# Tuning a minibinder against a Micrococcaceae helix-turn-helix protein

The target was a helix-turn-helix domain-containing protein from Micrococcaceae.

Target sequence, possibly a single domain: MLGVNALRTSILRYLALHPEGATSGAIGRDLDVDYRTVWRYLKEIETQGGVTSEQAEGKGQSDRWRVYKLNVDAREEAIQTYLKFLRGS

Starting binder: MSRAAIRRQLALLGFLLEIPAGGDEMVNRFVRALVADGMDEDDARRKVERSFRENAGRFQREYDRLEAELQ

Predicted complex (target, then binder):
């Protein structure tokens, strides 16, 4: 049951390709997934430190306007960790 | 390990699981690094592709273990 989480991976991959960030609505539309499901993953990933978010300029506090971006430092750390593994193998 | 440290490790493992899904971008990035170290390009590509294929299970098991520790 707990194989690779394709949606979590797809969300991270999407944000890697969109460095300007995206709302949960935009991600949901492009991945053809309910935006509320995307939003729940994004909140968990943000709690872990994998993404950051900010309120869109000039919009209210609704979660639908919140823009998520990858934590590029965290991703770079993972890339360097994997590279170190490859070099030692 | 503190709960904050576990969460940080989960973020790292999440990216380690995402790396194979990065397709050519990630393969090429690691190949370039290994070639810069002096490895033949075809050998580097085979090594990276094999590693992506073989290590996802290990990263997933560790992710699941640490997630359970937060419960």

All structures were modelled, and each swap's effect on binding was computed rather than measured.

## 1. N55→I

The starting binder served as the template, the best design so far. Its N55, in helix 3, rested against target F85. With isoleucine there, predicted affinity was essentially unchanged, so the template stayed. I55 leaned on target Y82 instead, while binder S51 lost its hydrogen bonds to that tyrosine. Added nonpolar contact may have offset the polar loss.

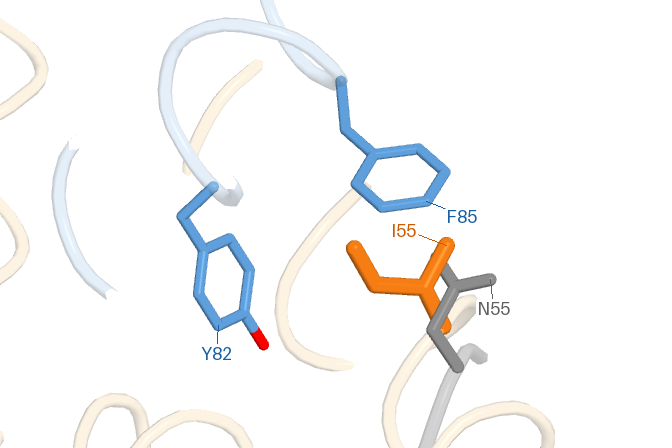
Binder swap N55→I, with the old side chain gray, the new one orange, and target Y82 and F85 blue. Throughout, dashed lines are the polar contacts of just the one model drawn; only those that persist from model to model count as bonds in the text.

## 2. S51→N

Binder S51, a turn earlier in helix 3, hydrogen-bonded to target Y82 through both backbone and side chain. Asparagine was predicted to weaken binding greatly and was rejected. N51 kept a side-chain bond and reached target L86, but binder I19 lost touch with target I79 and Y82. Since mutant 1 had tolerated losing the serine's bonds, crowding by the larger amide seemed the likelier cause.

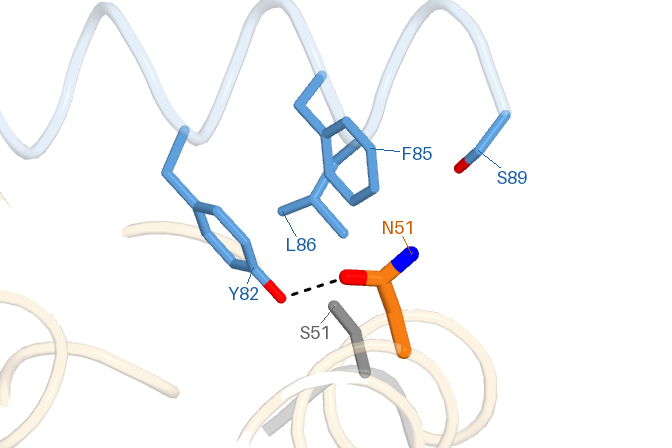
S51→N beside target Y82, F85, L86 and S89.

## 3. F15→R

In binder helix 1, F15 sat in a pocket formed by target L12, G50, L70, A74, R75 and A78. The arginine mutant was predicted to bind worse and was dropped. R15 gave up that packing for a hydrogen bond to the backbone of target Q48. A flexible, charged side chain was probably a poor substitute for a ring in this mostly nonpolar hollow.

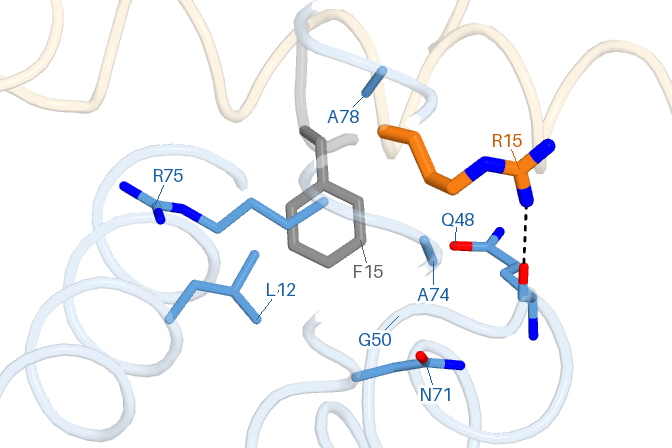
F15→R among target L12, Q48, G50, N71, A74, R75 and A78.

## 4. R8→K

The binder's R8, in helix 1, only grazed target Q48. Predicted affinity increased with lysine, and this mutant became the template. K8 formed a salt bridge with target E77, while binder R7 shifted from target T47 to Q48 and binder I19 picked up target A78. Both side chains are positive, so the benefit probably came from placement, with the shorter lysine better able to meet the glutamate.

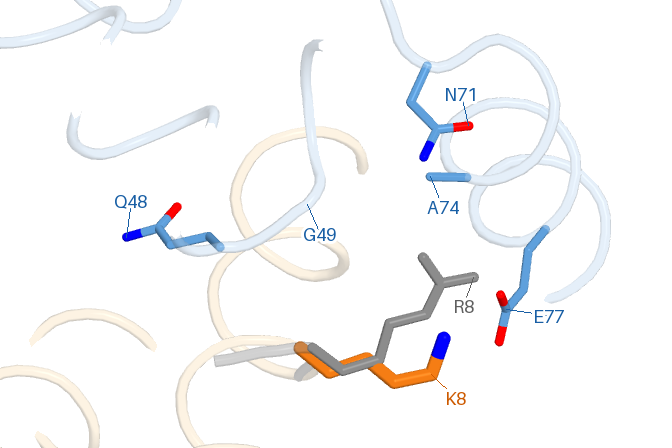
R8→K near target Q48, G49, N71, A74 and E77.

## 5. F15→L

On the K8 template, binder F15 still occupied the pocket between target L12 and the helix bearing A74, R75 and A78. Leucine made predicted binding weaker, so phenylalanine stayed. Of the pocket residues, L15 reached only A74 and R75. Being hydrophobic was apparently not enough without the size to span the site.

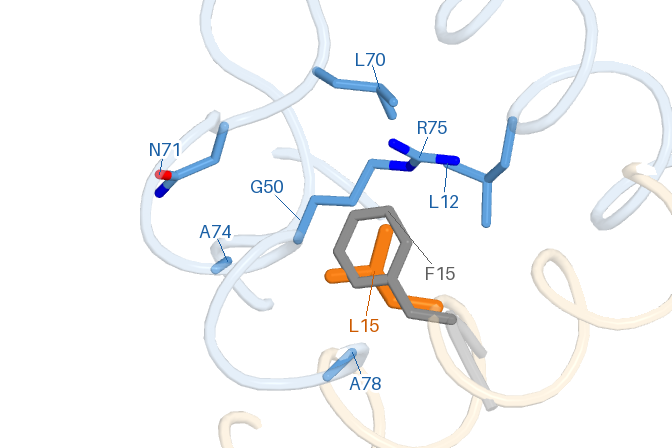
F15→L among target L12, G50, L70, N71, A74, R75 and A78.

## 6. R7→Q

Binder R7, early in helix 1, lay against target Q48. Glutamine was predicted to bind about equally well, and the template was retained. Q7 made the same contact, which suggested that the position supplied some packing surface and did not need a positive charge.

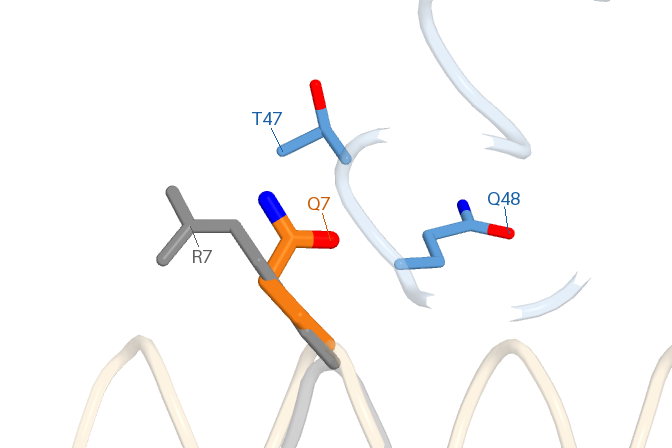
R7→Q next to target T47 and Q48.

## 7. L10→F

Binder L10, a turn further along, also touched target Q48. Predicted affinity decreased sharply with phenylalanine, and the swap was discarded. F10 still met Q48, but binder R7 and A11 no longer did, and binder E18 stopped packing against target R13. The rigid ring may have propped this stretch of helix away from the target.

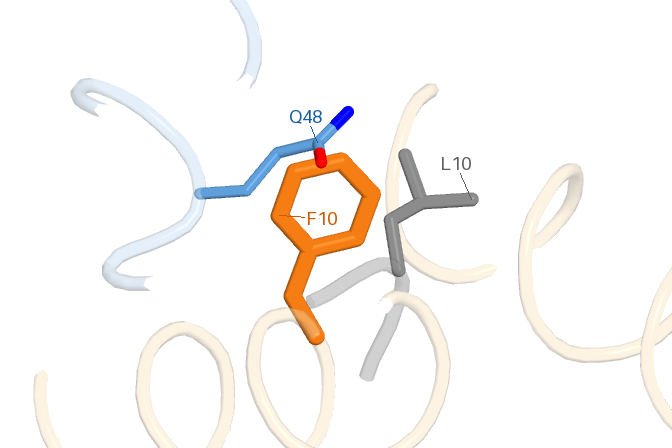
L10→F against target Q48.

## 8. L34→Y

In binder helix 2, L34 made only glancing contact with target L83 and R87. Predicted binding was much weaker with tyrosine, so leucine remained. Y34 leaned on target L86 and hydrogen-bonded to its backbone, while binder S51 lost its bonds to target Y82. Fitting in a bulky ring probably disturbed the neighboring helices by more than the new contacts repaid.

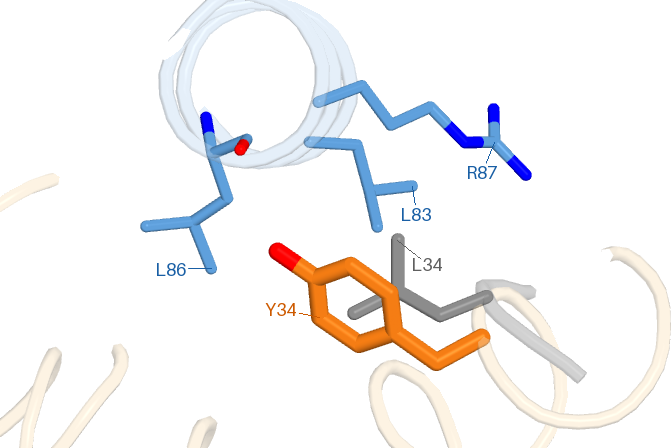
L34→Y beside target L83, L86 and R87.

## 9. Q60→E

Binder Q60, in helix 3, just brushed target N5. Glutamate left predicted affinity about where it was and was not adopted. E60 lay against N5 and hydrogen-bonded to it. Such a bond may have been worth little because a carboxylate must give up favorable interactions with water to form it.

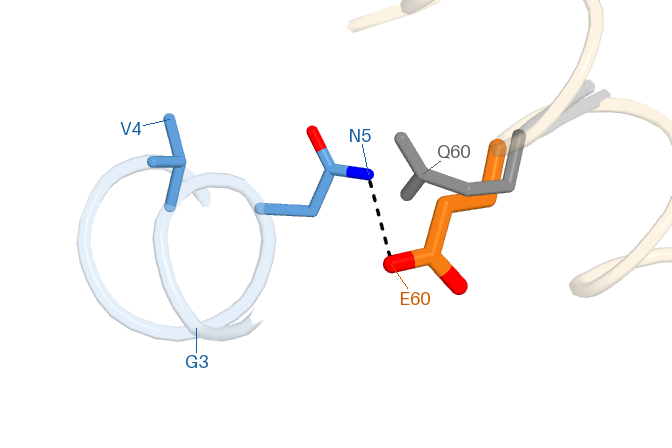
Q60→E near target G3, V4 and N5.

## 10. G14→A

Binder G14, within helix 1, was scarcely in contact with the target's R8 and L12. Alanine was predicted to strengthen binding, and the new template carried both K8 and A14.

A14 hardly touched those residues either, so direct contact did not explain the gain. Elsewhere, binder E25 gained a salt bridge to target R13, V48 met target L86, and R7 returned to target T47. Alanine favors helices much more than glycine does, and it plausibly steadied the segment presenting F15.

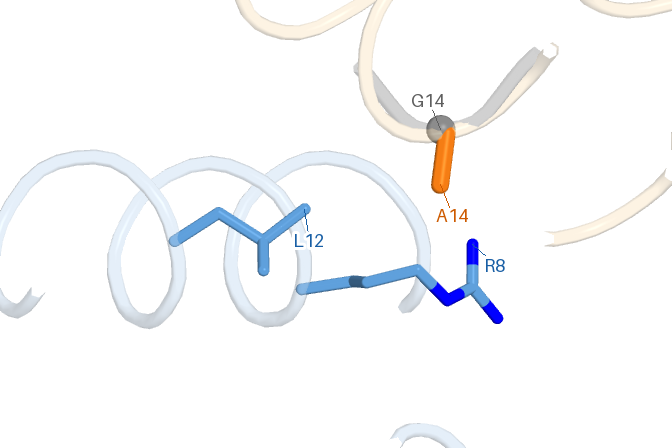
G14→A facing target R8 and L12.

## 11. F15→L

Leucine was tried again at binder position 15, now beside A14, where phenylalanine had kept the same pocket contacts. This mutant was predicted to bind worse than the template and was set aside. L15 touched target L12 and A74 but missed G50, L70, R75 and A78. Its partners differed from those in mutant 5, yet it again seemed too small to cover the whole pocket.

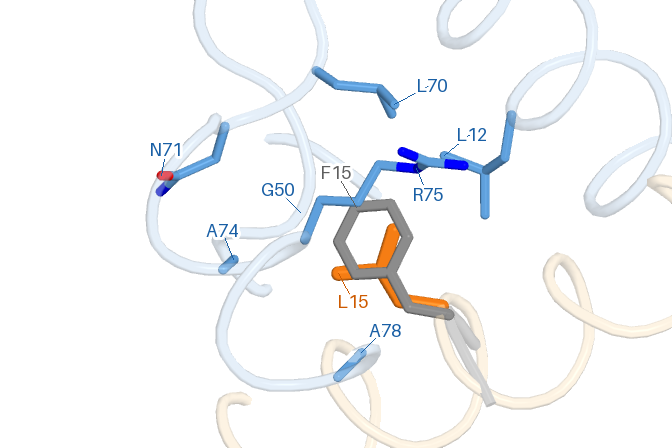
F15→L with target L12, G50, L70, N71, A74, R75 and A78.

## 12. Y63→W

Binder Y63, in helix 3, lay against target R8 and hydrogen-bonded to both it and target Q48. Tryptophan caused a large decrease in predicted affinity and was not kept. W63 preserved the packing but made neither hydrogen bond. The tyrosine hydroxyl can both donate and accept, a double role that the bulkier indole, only a donor, probably could not fill.

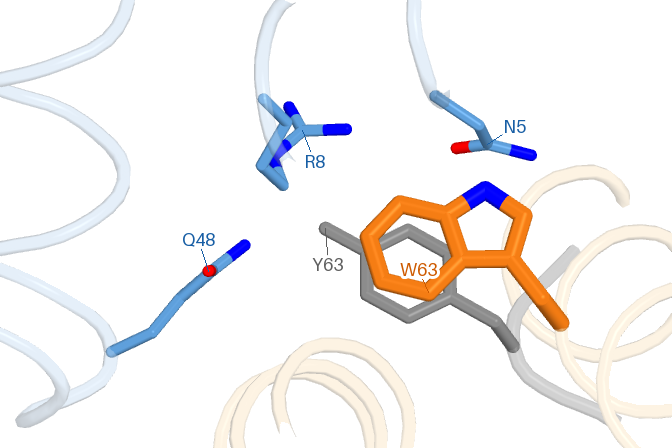
Y63→W near target N5, R8 and Q48.

## 13. E49→R

Binder E49, in helix 3, had no lasting contact with the target. Reversing its charge made no appreciable difference to predicted binding, and the template stood. R49 found no partner either, and the interface was unchanged, as might be expected for a position away from the binding surface.

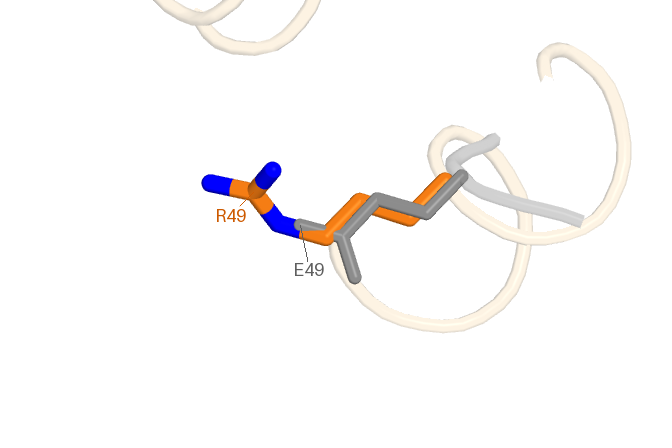
E49→R, with no target residue close enough to be drawn.

## 14. F59→Y

Binder F59, in helix 3, was among the residues surrounding target Y82. Predicted affinity held steady with tyrosine, which was not carried forward. Y59 kept the contact, although binder V48 lost target L86. The ring appeared to do the work, with the added hydroxyl tolerated but finding no target partner.

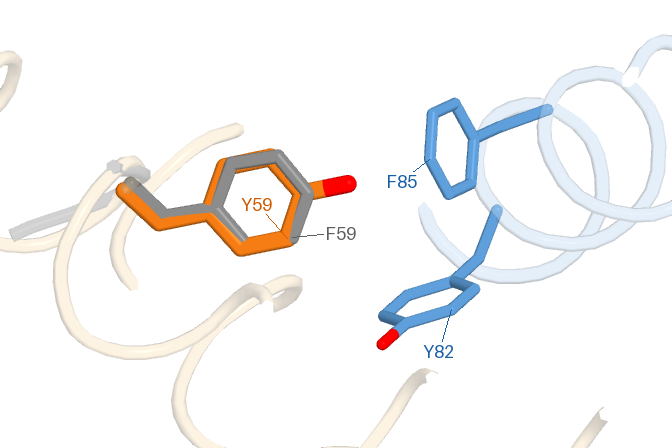
F59→Y beside target Y82 and F85.

## 15. M26→A

In binder helix 2, M26 rested on target I79. The alanine mutant was predicted to bind about as well, leaving the template in place. A26 made no steady target contact, and binder I19 lost target Y82. Binder I19, R29 and F30 still covered I79, which may have made the methionine dispensable.

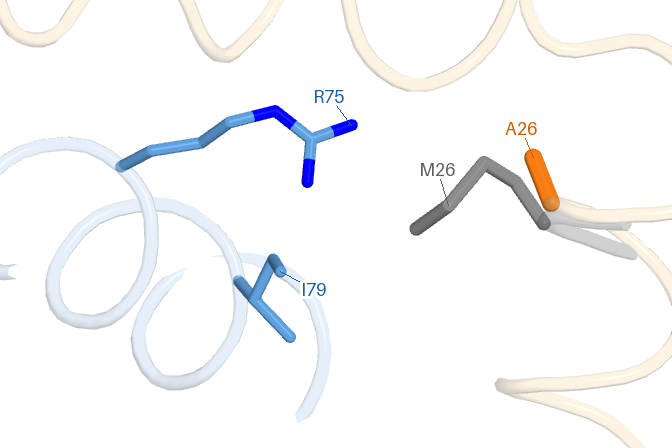
M26→A near target R75 and I79.

## 16. R7→K

On this template, binder R7 lay against target T47. Lysine neither strengthened nor weakened predicted binding noticeably, so arginine stayed. K7 touched target Q48 instead. Together with mutant 6, this pointed to a permissive position where long polar side chains were interchangeable.

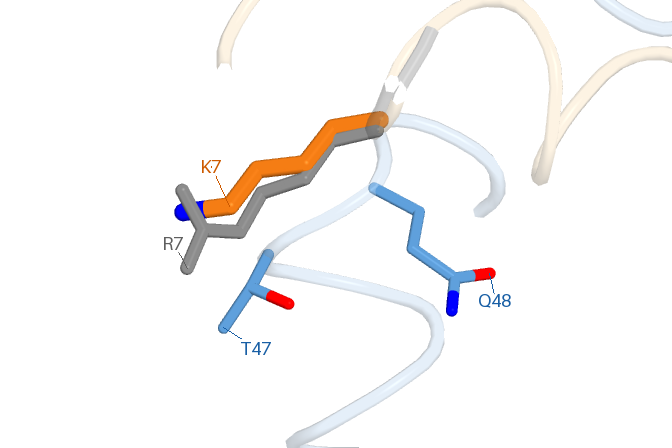
R7→K next to target T47 and Q48.

## 17. L10→F

Phenylalanine again replaced binder L10, which still touched target Q48, this time with A14 present. Predicted binding was far weaker, and the mutant was rejected. F10 stayed on Q48, and binder R7 and A11 gained hydrogen bonds to the target backbone at E46, T47 and Q48. However, A11 lost its packing on Q48, and binder F15 lost target A78. As in mutant 7, the ring seemed to unseat helix 1.

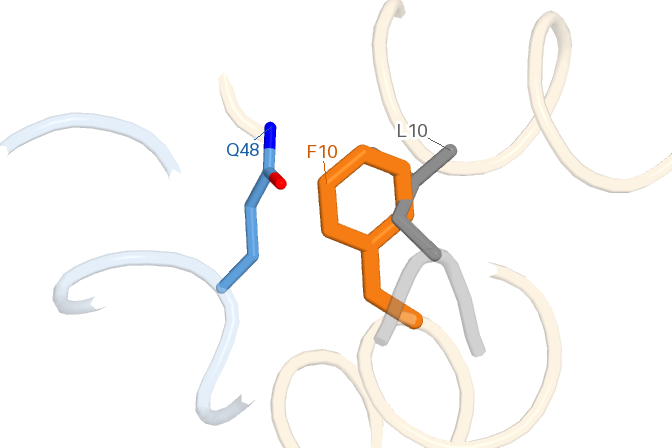
L10→F at target Q48.

## 18. F52→N

Binder F52, in helix 3, pressed against target Y82. Asparagine was predicted to weaken binding and was not taken up. N52 hydrogen-bonded to Y82 through both backbone and side chain, but the ring contact disappeared, as did binder I19's contact with Y82. Polar bonds apparently could not replace a snug nonpolar surround for that tyrosine.

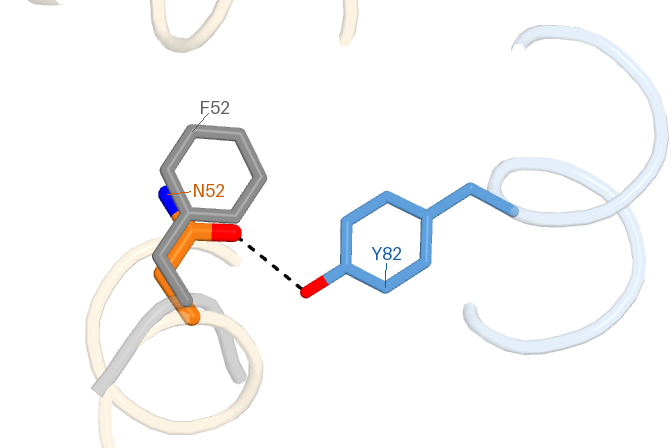
F52→N beside target Y82.

## 19. F52→Y

Tyrosine was the next replacement for binder F52 and its ring contact with target Y82. Predicted affinity decreased steeply, so phenylalanine was retained. Y52 still packed against Y82, while binder E18's packing and E25's salt bridge with target R13 were lost, and binder E67 paired with target R8. The local contacts did not explain so large a drop. Possibly the hydroxyl was forced into a tight, nonpolar space, which would fit asparagine's poor result too.

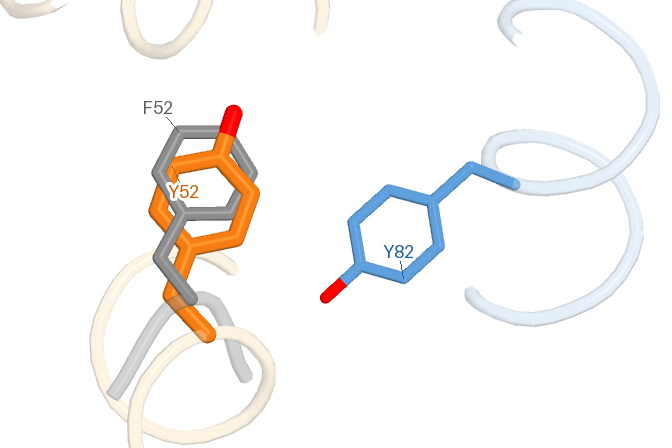
F52→Y against target Y82.

## The best design

The best design carried R8→K and G14→A. It was predicted to bind far better than the starting binder, and its interface was modelled with confidence.

Final binder: MSRAAIRKQLALLAFLLEIPAGGDEMVNRFVRALVADGMDEDDARRKVERSFRENAGRFQREYDRLEAELQ

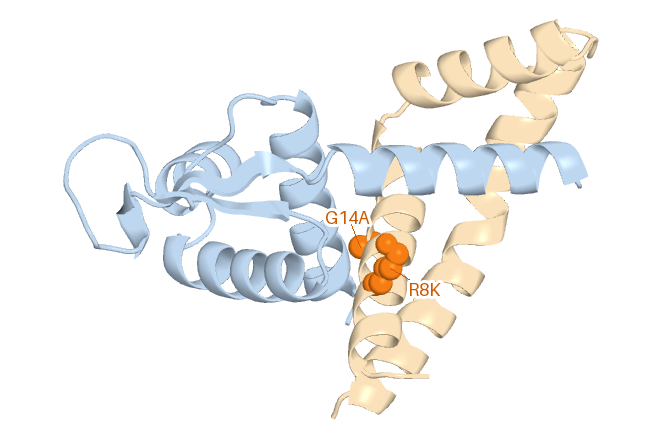
The final complex, with the target pale blue, the binder pale orange, and the changed side chains K8 and A14 as orange spheres.

## What this target wants from a binder

The predictions favored a well-fitted nonpolar interface with a few precisely placed polar groups. Binder position 15 needed phenylalanine's broad ring in the pocket by target L12, L70 and A74 to A78. Around target Y82, they favored phenylalanine at 52, a small serine at 51, and either ring tested at 59. Tyrosine at 63 suited target R8 and Q48, probably through its hydroxyl.

In helix 1, alanine was favored over glycine at 14 and lysine over arginine at 8, although the lysine's salt bridge to target E77 was not evident in the final model. Binder F30 on target I79, Y82, L83 and L86 also contributed to the modelled interface, as did salt bridges from binder E18, E25, R29 and D37, but none of these positions was tested.

Binder positions 7, 26, 49, 55 and 60 tolerated the swaps tried. The predictions argued against aromatic bulk in place of leucine at 10 or 34, a larger side chain at 51 or 63, a smaller or charged one at 15, and polar groups at 52. A new hydrogen bond was no guarantee of stronger predicted binding, especially when it came at the expense of existing packing.